An isoleucine juts from a helix on the target, a PIN domain-containing protein from Clostridium, with tyrosines and charged side chains around it. An antibody Fv is modelled against this patch, its heavy chain (HC) and light chain (LC) each numbered sequentially. All the structures and binding effects described here come from computation, and none has been measured.

Target sequence: MTYNGKYDCLILDADIYYKLVQFEDINAFVKIIDNITDKAYIHEYVYKEEILTKREQLEQLIAVKKLEILYPRNILDKIGYSVYKDSFKILCEEYIGLENLCKRHGHLGEVYSLAIAKALSITIFMSDEGGLKPIIKRLLNTGINDINMFRLKNIIHWIRHNPECDITRREAKKIFCYTCSKGNIKNRKRCFDDIWKI

Starting Fv: VH: QVQLVQSGAEVKKPGSSVKVSCKAFGGSLRNMAISWVRQAPGQGLEWMGRILPSFGSTNYAQKFQGRVTLIADKSTNTAYMELSSLRSEDTAVYYCAGIINLQDTRRLDIWGQGTMVTVSS VL: DIQMTQSPSSLSASVGDRVTITCRASQGISTELAWYQQKPEKAPKSLIYAASKLQSGVPSRFSGSGSGTDFTLTISSLQPEDFATYYCQQYYFDESTFGGGTKVEIK

Modelled complex:
């Protein structure tokens, strides 16, 4: 995967958002989204139900229409809505389990985001949930308009090669290494150094 | 303030095609949904279709399926409606209309000034 | 497709009158209905969306109500500038249809 330009659009979930805004003084979410893509999207469930704090950077980009909330019922035609519902159902059955839907499963935002990405042919999903890669490949990708995950490591690699976004090496390392579980920090530091040198 | 500015009036012969333009000012087409609505002289409003420029997706009214093509050119910030196989019944004012967000793409908040298309032999 | 029956087709009223215009959908459309005002030789202007929500800048004498199949536009105290033709629009899912219009004439 090469990051040599600006993407047309992407969709993101809550976990990557929170990782990018954990250190608010860096202003990383705004700097990254302004430079990496022409347009960013979030699903209404993610906006309303999952991003409940640290909303300043999110709302800033919404106000200037760099980021927009996708309301599936309002944006999809009848065929697209059917694709959305089918994709959601399959992801729930295979990834979450139907019995967990009533318990507000923590992966619903990712499932909603993937379902609408499939229905709208959005090919970049910005999320740091590694367990989704094989699920996306098996259930959603057909060889046409395939969804590609853009994880935190991909964002760090992109930052390294895009100095215009005004995020320093020290700031990028802080984001990558200190937004994961503390038991993983030593491995994250090694991984960061490997990403940054390429 | 977003404005939609349409191309000028056209006179066409039966069997030909017409392509009406709709240029957005003060906003980007990628943040919009654009519908096309026509009004024959002395008649009501008739919805023809909608395009979502960000996704390239279109919806057409069944009556126009196969004759109408909606196009969006994000680089020139201009939407187009092409209607083929024109008949005298297609004589109407053609409007582009839409909304400047994706929260409800089916609303018609902003309207162009209209383009008169006259089909006569 | 979903047919919209709008009534009356025309009416005459005096300044200050309460005016009521109705639309009926051929099937349920929830609250996905809008109202438009059109003056002669002008583009339509949005008044009401989601059956009852006033568009920004629209006077509060305009109101909308209804859900399902039956919808109403009300002008509580008609003003001289309100003479126009009014249209409802259903926007349920991917296709849309307009009502036939109501011409409001002020005596």
């Amino acid at each position: 995967m090469t990051y040599n330009g600006k993407y047309d659009c992407l969709i993101l979930d809550a976990d990557i958002y929170y990782k990018l805004v954990q250190f608010e003084d860096i202003n990383a979410f705004v700097k990254i989204i302004d430079n990496i893509t022409d347009k960013a999207y979030i699903h209404e469930y993610v906006y309303k139900e999952e991003i409940l704090t640290k909303r300043e950077q999110l709302e800033q980009l919404i106000a200037v229409k760099k980021l927009e909330i996708l309301y599936p019922r309002n944006i999809l035609d009848k065929i697209g809505y059917s694709v959305y519902k089918d994709s959601f159902k399959i992801l729930c059955e295979e990834y979450i389990g139907l019995e967990n839907l009533c318990k507000r499963h923590g992966h619903l935002g990712e499932v909603y985001s993937l379902a609408i990405a499939k229905a709208l042919s959005i090919t970049i999903f910005m999320s740091d949930e590694g367990g989704l890669k094989p699920i996306i490949k098996r259930l959603l990708n057909t060889g046409i308009n395939d969804i590609n995950m853009f994880r935190l490591k991909n964002i760090i690699h992109w930052i390294r090669h895009n100095p215009e976004c005004d995020i320093t090496r020290r700031e990028a390392k802080k984001i990558f290494c200190y937004t994961c579980s503390k038991g993983n920090i030593k491995n994250r530091k090694r991984c960061f150094d490997d990403i940054w040198k390429i | 303030q977003v404005q939609l500015v349409q191309s000028g009036a056209e006179v066409k012969k039966p069997g030909s095609s017409v392509k009406v333009s709709c240029k957005a000012f003060g906003g980007s087409l990628r943040n919009m949904a654009i519908s096309w609505v026509r009004q024959a002289p002395g008649q009501g409003l008739e919805w023809m279709g909608r395009i979502l420029p960000s996704f390239g997706s279109t919806n057409y009214a069944q009556k126009f399926q196969g004759r109408v093509t909606l196009i969006a050119d994000k680089s020139t910030n201009t939407a187009y409606m092409e209607l083929s196989s024109l008949r005298s019944e297609d004589t109407a004012v053609y409007y582009c209309a839409g909304i400047i967000n994706l929260q409800d793409t089916r609303r018609l908040d902003i309207w162009g000034q209209g383009t008169m298309v006259t089909v006569s032999s | 497709d979903i047919q919209m029956t709008q009534s009356p087709s025309s009416l005459s009223a005096s300044v200050g009158d309460r005016v009521t215009i109705t639309c009926r959908a051929s099937q349920g459309i929830s609250t996905e209905l809008a109202w438009y005002q059109q003056k002669p030789e002008k583009a339509p202007k949005s008044l009401i969306y989601a059956a009852s929500k006033l568009q920004s800048g629209v006077p509060s004498r305009f109101s909308g109500s209804g859900s399902g199949t039956d919808f109403t536009l009300t002008i509580s105290s008609l003003q001289p500038e309100d003479f126009a033709t009014y249209y409802c629009q259903q926007y349920y899912f991917d296709e849309s249809t307009f009502g036939g219009g109501t011409k409001v004439e002020i005596k």

That isoleucine is target Ile75, which HC loops H2 and H3 approach while the LC lies near target Arg73 and Tyr81. Each round alters the parent, meaning the best design so far, and is judged against it. Binder residues carry HC or LC, and numbered residues without either belong to the target.

Round 1 puts phenylalanine in place of LC Asp94, an L3 residue that hydrogen-bonds to the Lys78 backbone and lies against Lys78 and the similarly charged Asp77. Predicted affinity rises sharply, and this becomes the parent. The ring rests on Leu76, Asp77, Lys78 and Tyr81, while HC Ser57 and HC Thr58 gain hydrogen bonds to the target. Covering more surface and removing a charge repulsion probably both help.

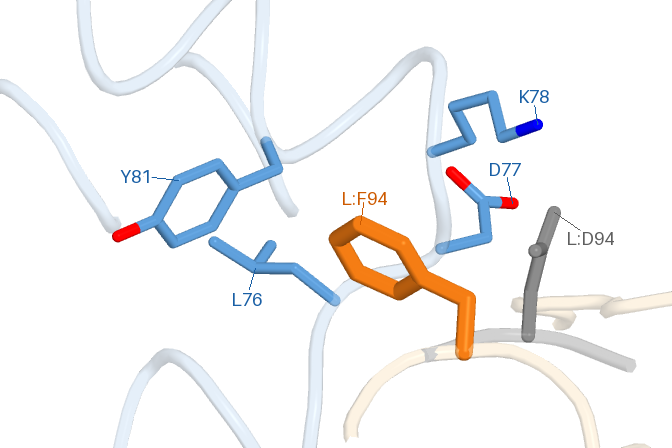
Phenylalanine (orange) in place of LC Asp94 (gray), with target Leu76, Asp77, Lys78 and Tyr81 in blue. Dashes in these pictures mark polar contacts in a single prediction; only those that persist from model to model count as bonds in the text.

Round 2 tries isoleucine in place of HC Leu52, which leans on Ile75 from H2. The design ranks higher, and the change is kept. Its partner is still Ile75, and HC Leu102 gains a backbone hydrogen bond to Glu68. Earlier branching of the side chain may give a snugger fit, though the contacts hardly settle this.

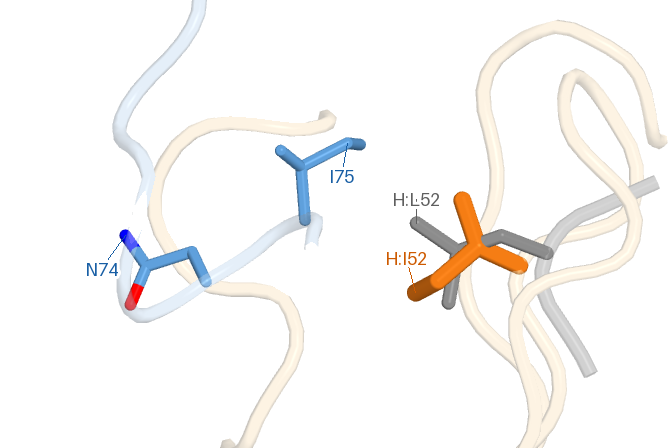
Isoleucine in place of HC Leu52, beside target Asn74 and Ile75.

Round 3 brings lysine in place of HC Leu102, the H3 residue that touches both Glu68 and Ile75. The modelled interaction gets weaker, so leucine stays. Lysine forms a salt bridge with Glu68 but leaves Ile75, and HC Arg30 loses its salt bridge to Asp8. An exposed ion pair seems a poor exchange for nonpolar contact.

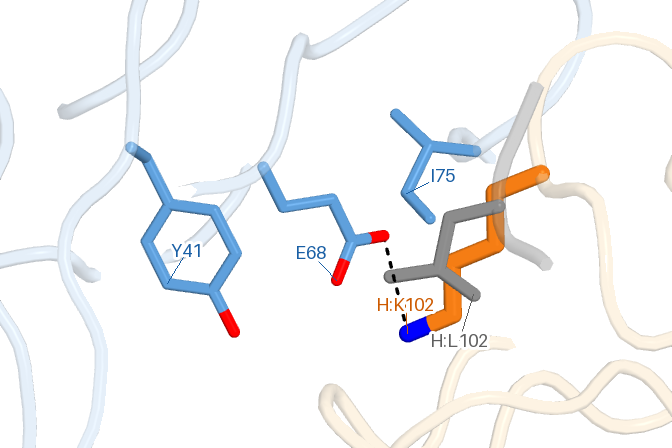
Lysine in place of HC Leu102, with target Tyr41, Glu68 and Ile75.

In round 4, serine goes in place of HC Gln103, which lies against Tyr71 and hydrogen-bonds to Asn74 through its own backbone. The ranking is about level, and the parent stands. Serine keeps both interactions, suggesting that the long amide side chain adds little.

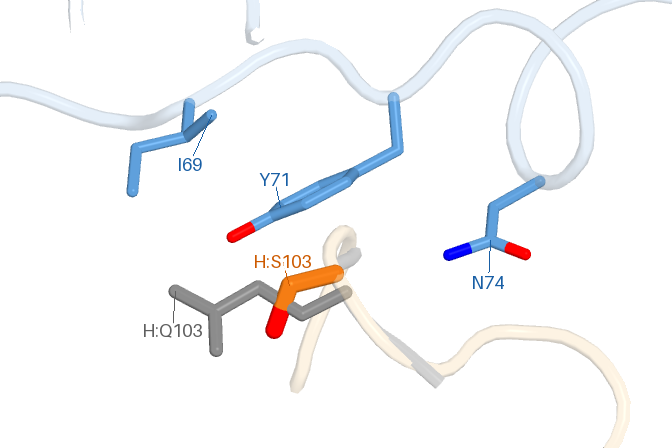
Serine in place of HC Gln103, near target Tyr71 and Asn74.

Round 5 tests glutamate in place of HC Asn31, an H1 residue that hydrogen-bonds to Lys39 and touches Lys65. Predicted affinity is essentially unchanged, and the change is not kept. Glutamate makes salt bridges with both lysines, but HC Leu102 loses hold of Glu68. That loss, or the cost of stripping water from the charges, may cancel the gain.

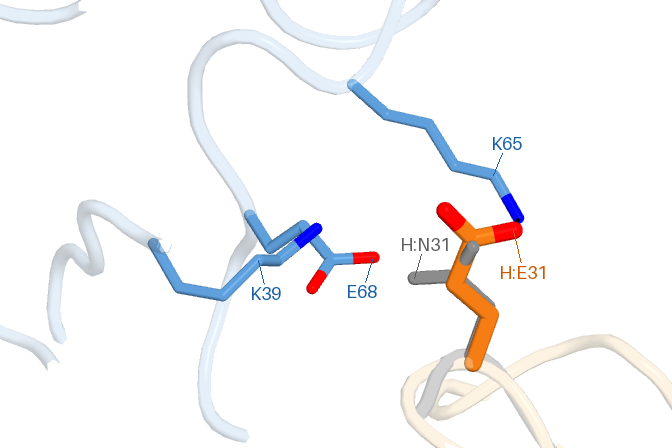
Glutamate in place of HC Asn31, with target Lys39, Lys65 and Glu68.

Round 6 has serine in place of HC Asp104, which only grazes Asn74. This is a much poorer predicted binder and is dropped. Serine merely brushes Tyr71 and Asn74, yet HC Arg30 lets go of Asp8 and HC Leu102 loses its hydrogen bond to Glu68. Direct contacts at this position do not explain the result; perhaps the aspartate holds H3 in shape.

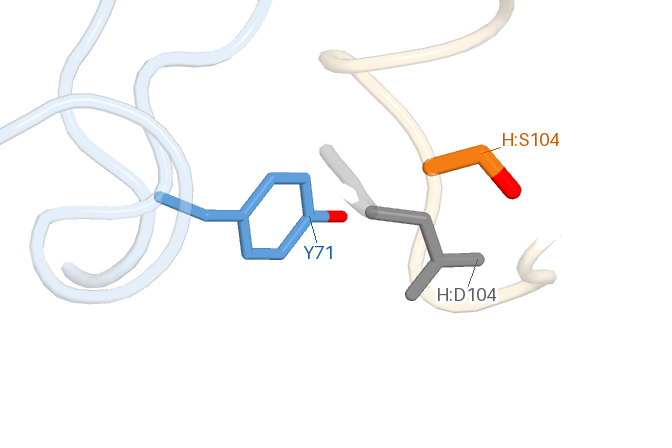
Serine in place of HC Asp104, near target Tyr71, with the old binder laid onto the new pose.

Round 7 combines valine in place of HC Phe55 with isoleucine in place of HC Leu102. The phenylalanine lies among Tyr41, Leu70, Ile75, Leu120 and Ile122, and the leucine touches Glu68 and Ile75. The modelled interface deteriorates badly, and neither change is kept. Valine reaches only Ile75 and Leu120, while isoleucine keeps the leucine's partners but not its backbone hydrogen bond. An underfilled hydrophobic pocket is a plausible cause, although this round cannot separate the two changes.

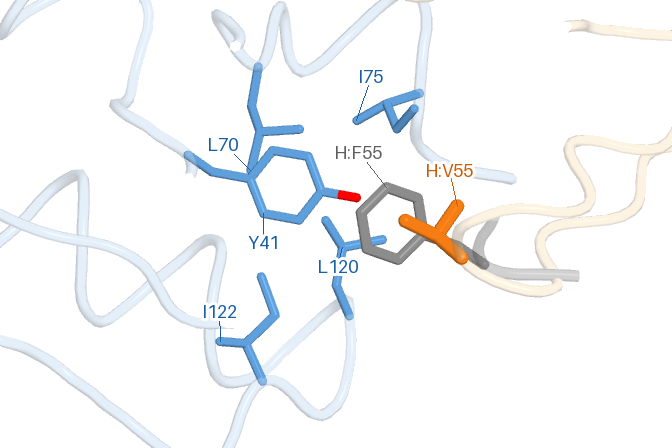
Valine in place of HC Phe55, among target Tyr41, Leu70, Ile75, Leu120 and Ile122.

Round 8 sets serine in place of HC Leu102, the neighbour of Glu68 and Ile75. It ranks lower, leaving the parent as it is. Serine makes no lasting contact, and HC Arg30 and HC Asn31 slip from Asp8 and Lys65. As with lysine, losing the nonpolar contact with Ile75 is a likely cost.

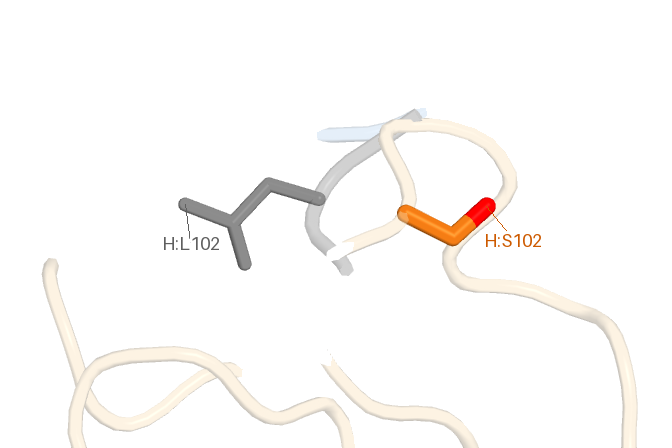
Serine in place of HC Leu102, with the old binder laid onto the new pose and no target residue close enough to draw.

Round 9 introduces glycine in place of HC Arg106, which hydrogen-bonds to Asn74 but sits near the positive Arg73. The modelled interaction is about as strong as before, so the parent is retained. Glycine has no steady partner, and a few contacts around Asp77, Lys78 and Tyr81 disappear. Relief from charge repulsion may offset the lost bonds.

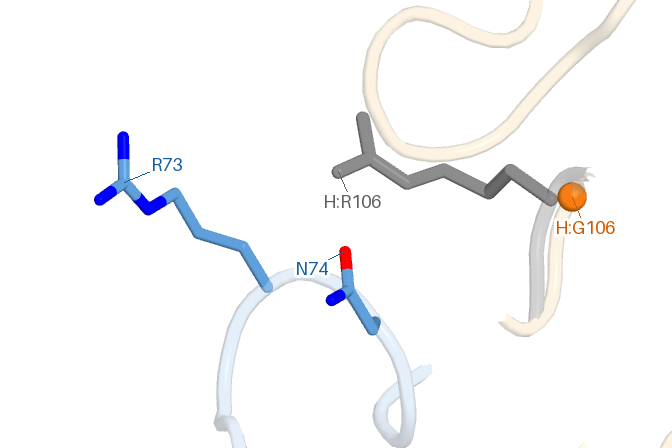
Glycine in place of HC Arg106, beside target Arg73 and Asn74.

Round 10 uses lysine in place of HC Asn101, which is only just in reach of Lys65 and Glu68. Predicted affinity falls, and asparagine remains. The lysine finds no stable partner, while HC Asn31 leaves Lys65 and HC Leu102 loses its hydrogen bond to Glu68. A positive charge near Lys65 could be unsettling these neighbours.

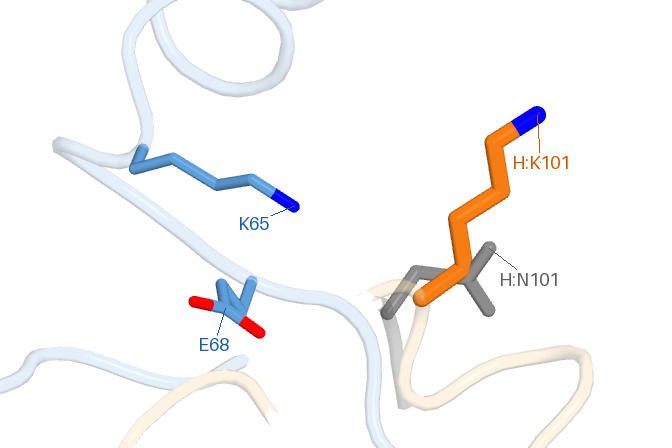
Lysine in place of HC Asn101, near target Lys65 and Glu68.

Round 11 puts aspartate in place of HC Phe55, the ring set against Tyr41, Leu70, Ile75, Leu120 and Ile122. The design ranks far lower and is set aside. No reliable bound arrangement emerges, so new contacts cannot be read. A short, charged side chain would be expected both to underfill this greasy pocket and to resist burial.

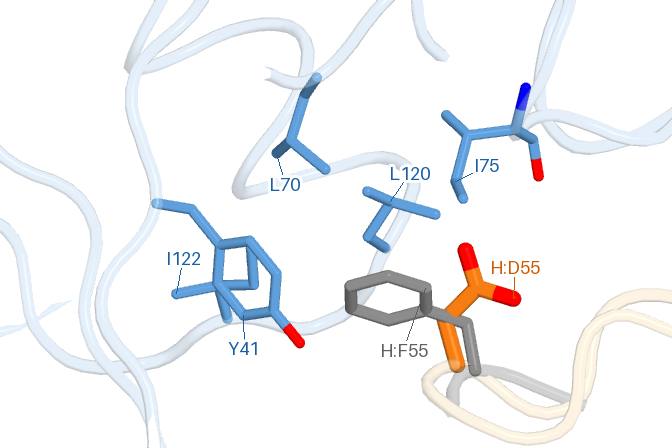
Aspartate in place of HC Phe55, laid onto the earlier design's pose among target Tyr41, Leu70, Ile75, Leu120 and Ile122.

Round 12 pairs alanine in place of HC Ser54, which skims Tyr41, with serine in place of HC Gln103, which meets Tyr71 and Asn74. The result is a better predicted binder, and both changes pass into the parent. Each position keeps much the same contacts, so these do not explain the gain. Because HC Ser103 alone was neutral in round 4, the alanine probably contributes, by itself or in combination. A methyl group may suit the pocket's rim better than a hydroxyl.

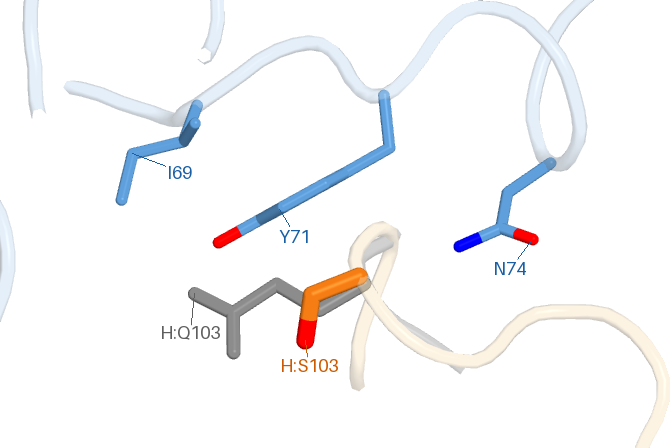
Serine in place of HC Gln103, near target Tyr71 and Asn74.

Round 13 tries isoleucine in place of HC Phe55, still seated between Tyr41 and the nearby aliphatic residues. Predicted affinity falls steeply, and phenylalanine stays. The model cannot place this variant on the target with confidence. Taken with valine and aspartate, this suggests that the pocket needs the ring's size and flat shape as well as hydrophobicity.

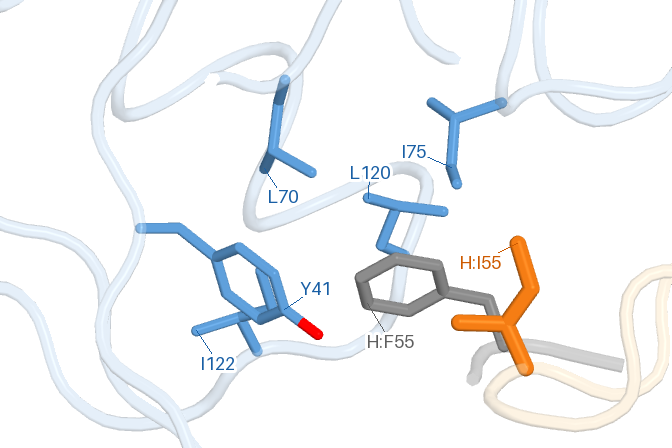
Isoleucine in place of HC Phe55, with target Tyr41, Leu70, Ile75, Leu120 and Ile122.

Round 14 returns to aspartate in place of LC Phe94, which now lies on Asp77, Lys78 and Tyr81. The modelled interaction gets much weaker, so the ring is retained. Aspartate regains its hydrogen bond to the Lys78 backbone but misses Tyr81, and HC Ser57 comes away from Ile75 and Asp77. This mirrors round 1 and suggests that the ring also helps seat H2.

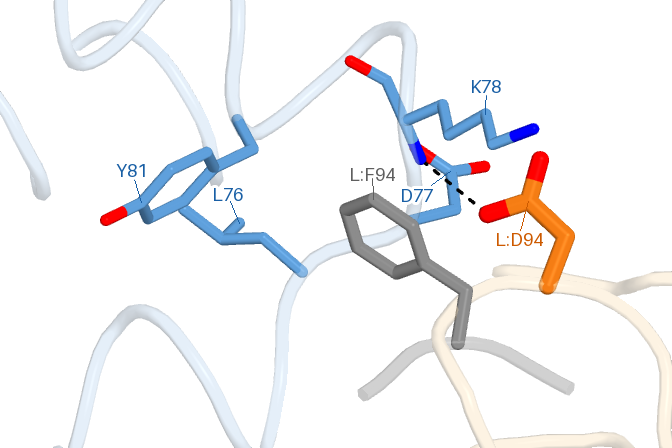
Aspartate in place of LC Phe94, with target Leu76, Asp77, Lys78 and Tyr81.

Round 15 joins threonine in place of HC Asn31, the partner of Lys39 and Lys65, with serine in place of LC Phe94, which covers Asp77, Lys78 and Tyr81. The pair ranks far lower and is discarded. Threonine scarcely reaches Lys39, serine holds no steady contact, and the salt bridge from LC Glu95 to Lys78 is lost. Losing the ring fits round 14, but the threonine may share the cost.

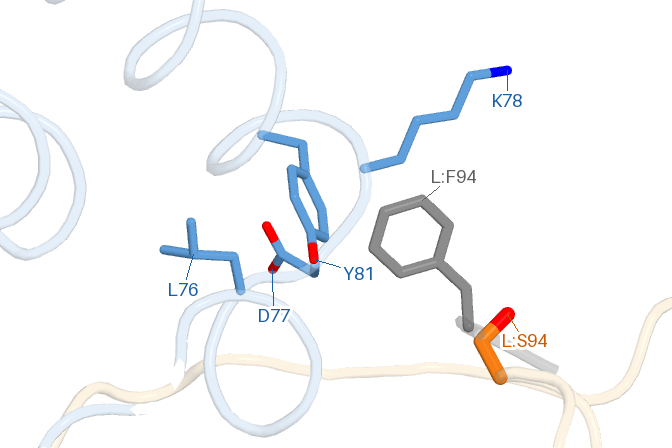
Serine in place of LC Phe94, with target Leu76, Asp77, Lys78 and Tyr81.

The best design overall is the one from round 12, carrying LC Phe94, HC Ile52, HC Ala54 and HC Ser103. It is a far better predicted binder than the start, and its interface is modelled with confidence.

Final Fv: VH: QVQLVQSGAEVKKPGSSVKVSCKAFGGSLRNMAISWVRQAPGQGLEWMGRIIPAFGSTNYAQKFQGRVTLIADKSTNTAYMELSSLRSEDTAVYYCAGIINLSDTRRLDIWGQGTMVTVSS VL: DIQMTQSPSSLSASVGDRVTITCRASQGISTELAWYQQKPEKAPKSLIYAASKLQSGVPSRFSGSGSGTDFTLTISSLQPEDFATYYCQQYYFFESTFGGGTKVEIK

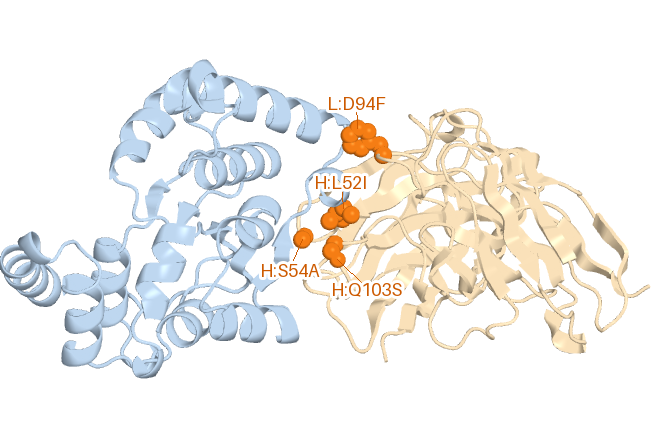
The whole final complex, with the target pale blue, the binder pale orange and the side chains that differ from the start as orange spheres.

The predictions favor an aromatic ring at each of two sites: HC Phe55 in the pocket of Tyr41, Leu70, Ile75, Leu120 and Ile122, and LC Phe94 across Asp77, Lys78 and Tyr81. They also favor nonpolar cover for Ile75 from HC Ile52 and HC Leu102, and probably alanine at HC 54. HC Asp104 and HC Asn101 appear worth keeping despite their faint contacts, whereas HC 103 tolerates serine, HC 106 glycine and HC 31 glutamate. The changes to avoid, on these predictions, are smaller or charged replacements for either ring, polar side chains at HC 102 and lysine at HC 101. Added salt bridges to Lys39, Lys65 or Glu68 bring no predicted gain.